# Mutating a minibinder against an Acinetobacter Immunity protein 35 domain-containing protein

Target: MNFIQAKEIALKELTEISNYLGEKCIFFKTYEVKDKGWVFSYNTEEYLLKQNYSHALAGNHPMFVTLDGKLKYINLEEYDKLFENTWTKVIVE

Starting binder: DLEKKFEEVKEKIKGKSKKESVEISYEMFDYLSENLSRDLRIEFLKIARGVASKMYKKVMKVNSIEDIIKVFKESVYSLIKSKKFKELVKNNN

Structure prediction before any mutation:
Amino acid sequence: MNFIQAKEIALKELTEISNYLGEKCIFFKTYEVKDKGWVFSYNTEEYLLKQNYSHALAGNHPMFVTLDGKLKYINLEEYDKLFENTWTKVIVE
Amino acid sequence: DLEKKFEEVKEKIKGKSKKESVEISYEMFDYLSENLSRDLRIEFLKIARGVASKMYKKVMKVNSIEDIIKVFKESVYSLIKSKKFKELVKNNN
Repeated sequence: MNFIQAKEIALKELTEISNYLGEKCIFFKTYEVKDKGWVFSYNTEEYLLKQNYSHALAGNHPMFVTLDGKLKYINLEEYDKLFENTWTKVIVE
Repeated sequence: DLEKKFEEVKEKIKGKSKKESVEISYEMFDYLSENLSRDLRIEFLKIARGVASKMYKKVMKVNSIEDIIKVFKESVYSLIKSKKFKELVKNNN
């Protein structure tokens, strides 16, 4: 599995979240984690681009897409462990 | 343990702006939602956004760390005691 395929999986999930919330969400921090997968952090467009703090999400755990194409949400402890002693690359889009 | 998490947040917000303090306090919402299933986590986002938005507005009106933490505690306990959150936890079991 490659980044484009992983992003398609994460975007499908983000679209469902956006529809449920009734407003657009976007990714803002995306990492490739060597031999593990990709981490996608998200929030509302209003918060990220317009600095509208009343639109900031809470409980918006990052998405983690594994090398075999499974999507799961990771908590703070899991997030920190993914980056410990692991080569990571920030993906800029 | 909520009280331990509040003490951790209190230490982290020392020397931070109100905006930074609110962003750090979102760790409380991550803690509350970390064990929810995917569908319940998405439902939590909508509930938490309303609580977090009110919390942000209240934090902007106070000027001490003690009052900021008081606002965080009131917001989180209000969420925990809410009918909507209790139903989420019940359905997760």

All structures and effects here were predicted, and none came from binding measurements.

## Round 1: L45F

Binder L45, in helix 3, lay against target loop residues G59 and N60. For the L45F variant, predicted binding was worse than for the starting reference. The ring also reached target I17 and Y42, but binder R41 lost target H61, suggesting that the bulk disturbed its neighbours.

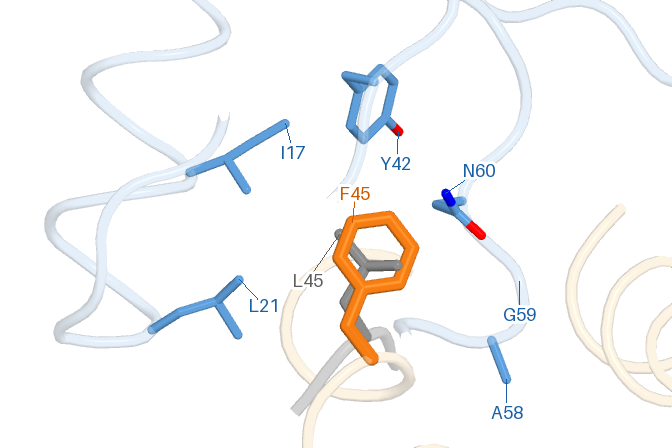
L45F near target I17, Y42, G59 and N60, with the old side chain gray, the new one orange and target residues blue. Here and below, any dashes link polar atoms that lie close in one sampled model; some don't hold up in repeat predictions, and the text doesn't count them.

## Round 2: F29N

Binder F29, in helix 2, rested on target A58. With F29N, predicted binding got far worse, and the binder could not be placed reliably. Small, polar asparagine probably removed hydrophobic support for the interface or the binder's fold.

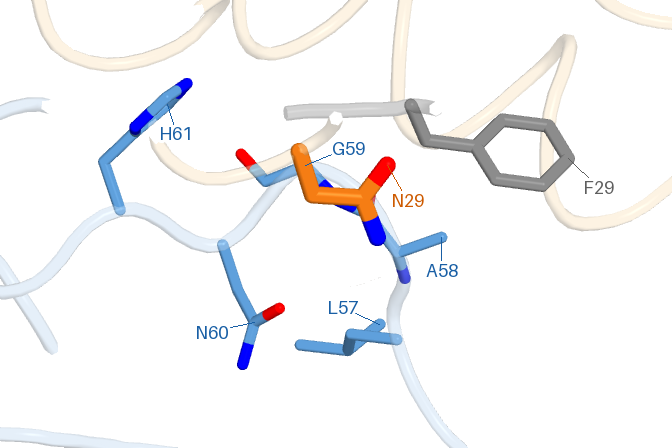
F29N, laid onto the earlier design's pose, near target A58 and G59.

## Round 3: D30F

Binder D30, in helix 2, touched target H61 and hydrogen-bonded to the target G59 backbone. Variant D30F was predicted to bind about like the reference. Phenylalanine covered target G59 through H61 and L76, perhaps just compensating for the lost G59 bond.

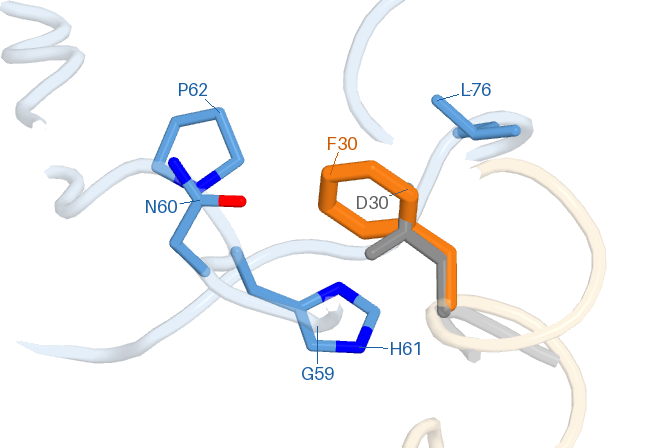
D30F beside target G59, N60, H61 and L76.

## Round 4: D30R

The same aspartate, which also bonded to target H61 through its own backbone, became arginine. Predicted binding was better, and D30R became the reference. Arginine kept that backbone bond and lay along target G59 through H61. A long, flexible chain with a polar tip may suit this loop, though several contacts elsewhere disappeared.

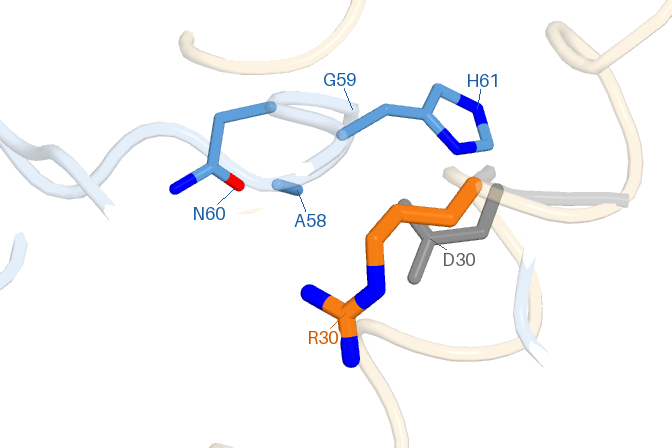
D30R beside target G59, N60 and H61.

## Round 5: Y56I

Binder Y56, in helix 3, leaned on target Y53. With Y56I, modelled binding got worse. Isoleucine still touched Y53, but its branched chain probably matched that ring less well than another aromatic did.

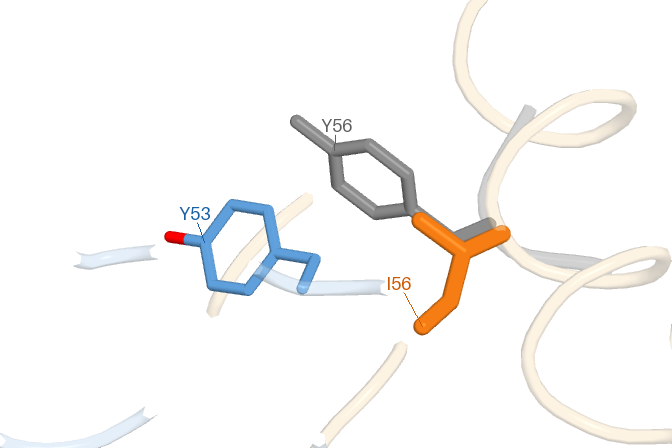
Y56I beside target Y53.

## Round 6: K46I

Binder K46, in helix 3, lay across target helix residues Y20 and L21. Variant K46I behaved like the reference in the prediction. Isoleucine kept both partners, suggesting that lysine's hydrocarbon stem mattered more than its charge.

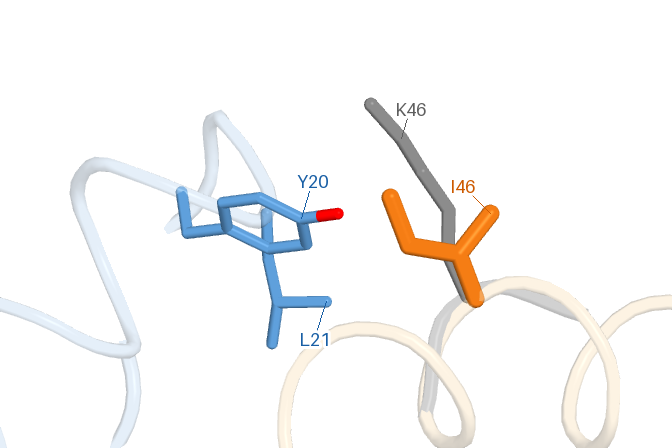
K46I beside target Y20 and L21.

## Round 7: R49K+G50K+K84E

Binder R49, in helix 3, formed a salt bridge with target E23 and touched target H55. Neighbouring G50 and helix 5's K84 had no lasting target partners. For this variant, predicted binding was better, and all three mutations entered the reference.

K49 kept both contacts and added target L57, while K50 and E84 stayed off the target. Binder Y26 and R30 gained hydrogen bonds to the backbones of target G59 and N60, respectively. Replacing glycine may have steadied helix 3, but no mutation could be credited individually.

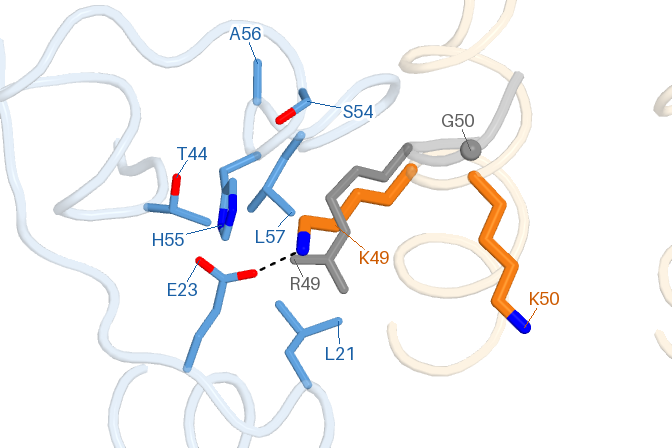
R49K and G50K near target E23, H55 and L57.

## Round 8: S21A

Binder S21, in helix 2, had no persistent contact with the target. With S21A, predicted binding stayed about where it was. Alanine also found no partner, consistent with a position outside the interface.

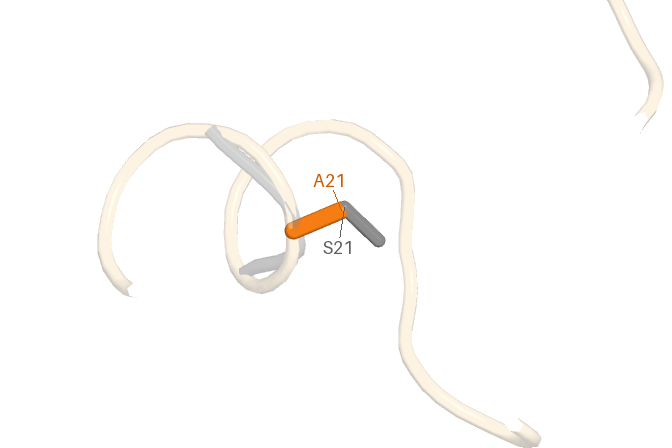
S21A, with no target residue close enough to draw.

## Round 9: Y26F

Binder Y26, in helix 2, touched target A56 and A58 and shared a backbone-to-backbone hydrogen bond with target G59. Variant Y26F was modelled as a weaker binder. The ring kept both alanines, but the G59 bond disappeared, as did binder R30's contacts with target N60 and L76. The hydroxyl could not have made that backbone bond, but may have helped seat the helix.

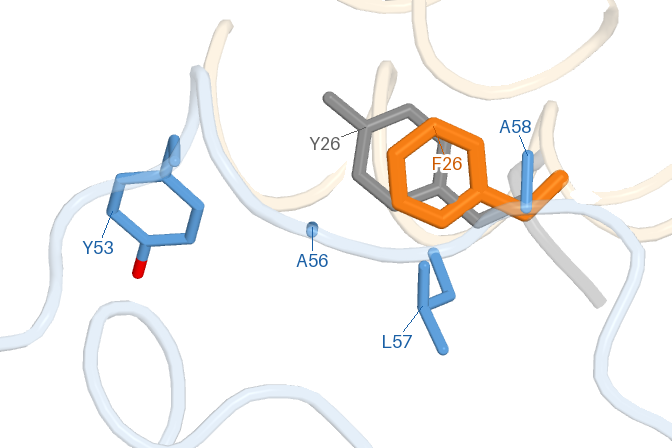
Y26F near target Y53, A56 and A58.

## Round 10: S37P+F44Y+I69M

Binder F44, in helix 3, only grazed target A58 and G59, while loop residue S37 and helix 4's I69 had no regular target contacts. For this variant, predicted binding was essentially unchanged. Y44 settled against target G59, and P37 and M69 stayed clear. Binder L45 gained contacts while Y26 and R30 lost some, possibly cancelling out.

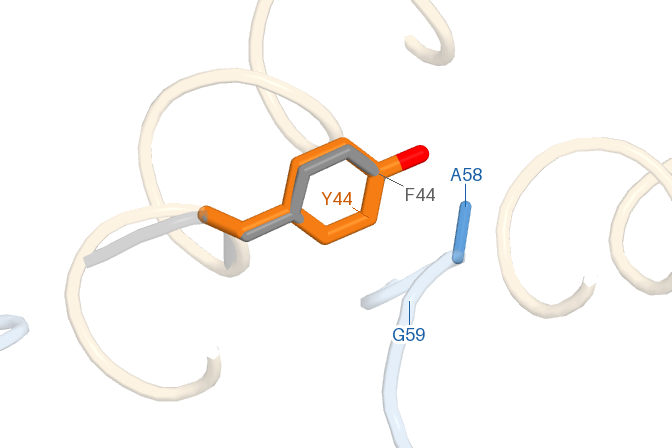
F44Y beside target A58 and G59.

## Round 11: S53A

Binder S53, in helix 3, sat against target S54. With S53A, expected binding held about level. Alanine kept the contact, so the hydroxyl seemed dispensable. The binder Y26 and R30 contacts lost in round 9 vanished here too, so their loss alone could not explain that earlier result.

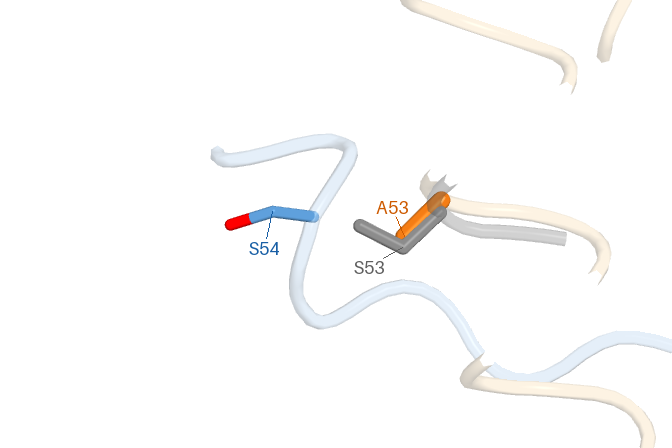
S53A beside target S54.

## Round 12: F29S+R30Y+R41T

Binder F29 touched target A58, R30 spanned the target's G59–P62 loop and L76, and helix 3's R41 lay against target H61 and Y73. This variant was predicted to be a far poorer binder, with no trustworthy placement on the target. Losing F29 was a plausible cause given round 2, but the mutations could not be separated.

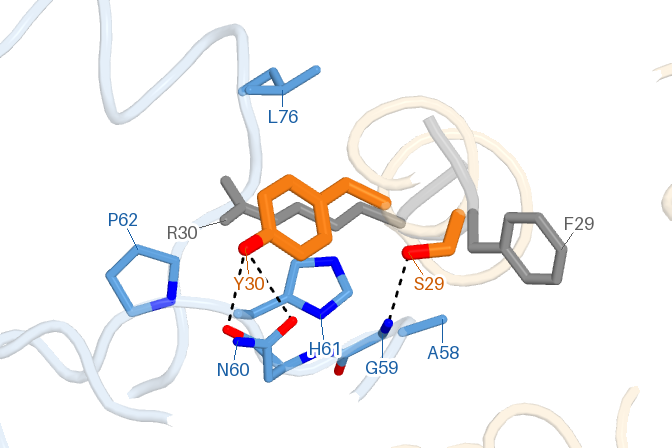
R30Y and F29S near target A58 through P62 and L76.

## Round 13: L45Y

Binder L45 now sat against target Y42 and N60. For L45Y, computed binding was worse. Tyrosine added target I17, L57 and G59 and a hydrogen bond to Y42, while binder Y26 and R30 lost loop bonds. Both aromatics tried here touched more yet fared worse, suggesting a site sized for leucine.

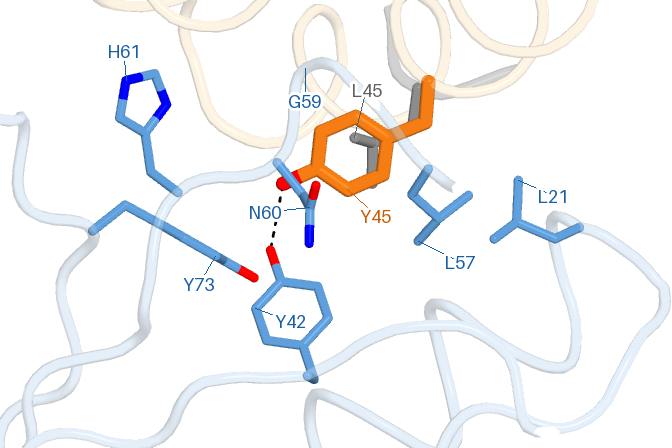
L45Y near target Y42, L57, G59 and N60.

## Round 14: R41K

Binder R41 rested against target H61 and Y73. With R41K, predicted binding got better, and the mutation joined the reference. Lysine kept both partners, and binder R38 newly reached target Y73. The slimmer side chain may have made room while preserving the positive charge.

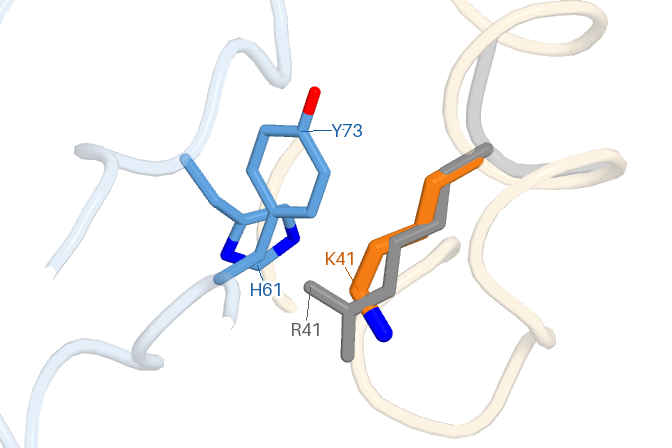
R41K beside target H61 and Y73.

## Round 15: F29L+K41M+A52R

Binder F29 touched target A58, K41 touched target H61 and Y73, and helix 3's A52 just brushed A58. The variant was modelled as a far weaker binder.

L29 kept A58, M41 lost H61, and R52 gained a salt bridge with target E23 and hydrogen bonds to the target's S54–A56 backbone. Binder E23 and Y26 lost their hydrogen bonds to target Y53. The new polar contacts may have come at the expense of the existing fit, though no single mutation could be blamed.

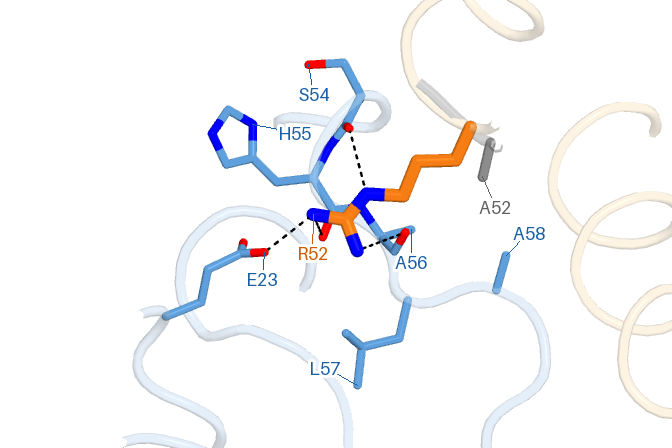
A52R near target E23, S54, H55 and A56.

## Round 16: K19E

Binder K19, in helix 2, lay against target Y53. For K19E, predicted binding was much the same. Glutamate kept the contact, suggesting that the sign of the charge mattered little.

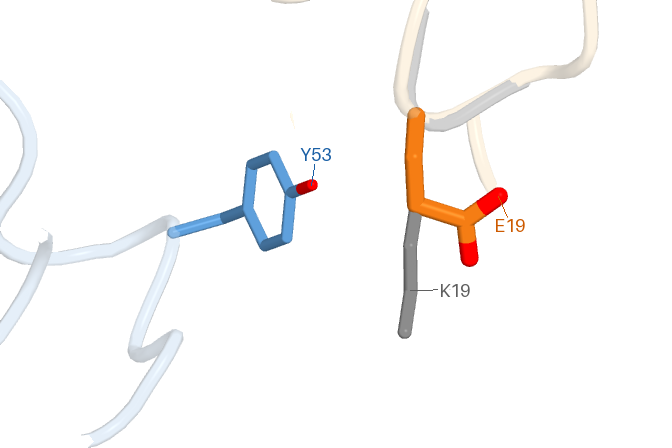
K19E beside target Y53.

## Round 17: E43Y

Binder E43, in helix 3, touched target Y20. With E43Y, modelled binding stayed near the reference. Tyrosine also met Y20, and binder L45 gained target I17, but the extra aromatic surface brought no evident benefit.

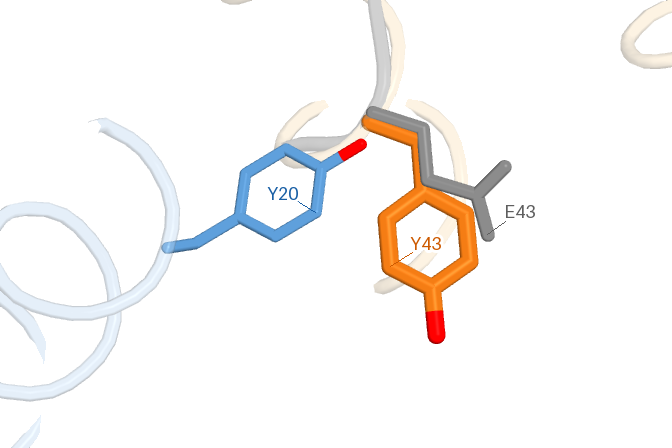
E43Y beside target Y20.

## The final design

The best design came from round 14 and carried D30R+R41K+R49K+G50K+K84E. It was predicted to bind far better than the start, with a confidently modelled interface.

Final binder: DLEKKFEEVKEKIKGKSKKESVEISYEMFRYLSENLSRDLKIEFLKIAKKVASKMYKKVMKVNSIEDIIKVFKESVYSLIKSKEFKELVKNNN

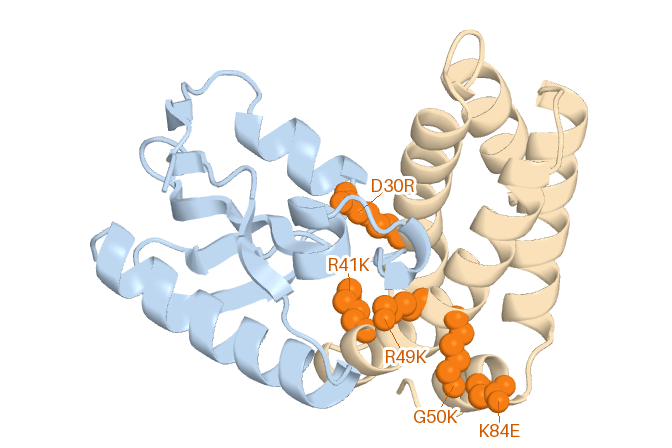
The final complex, with the target pale blue, the binder pale orange and the mutated side chains as orange spheres.

## What this target wants from a binder

The predictions favored binder helices 2 and 3 fitted around the target's A56–P62 loop. On helix 2, they preferred tyrosine at 26 and phenylalanine at 29, both against target A58, and arginine at 30 along the loop. On helix 3, they preferred lysine at 41 against target H61 and Y73, leucine at 45 against target Y42 and N60, and an aromatic at 56 against target Y53.

Positive side chains at binder 38 and 49 met the target's acidic groups, with R38 facing E13 and E16 and K49 facing E23, though their importance was not tested in isolation. Binder positions 19, 21, 43, 46 and 53 tolerated the substitutions tried.

The predictions argued against aromatics at binder 45, removing the hydroxyl at 26 and losing the ring at 56. Every variant lacking F29 fared far worse, although only F29N isolated that position. Extra contacts alone were a poor guide to predicted binding.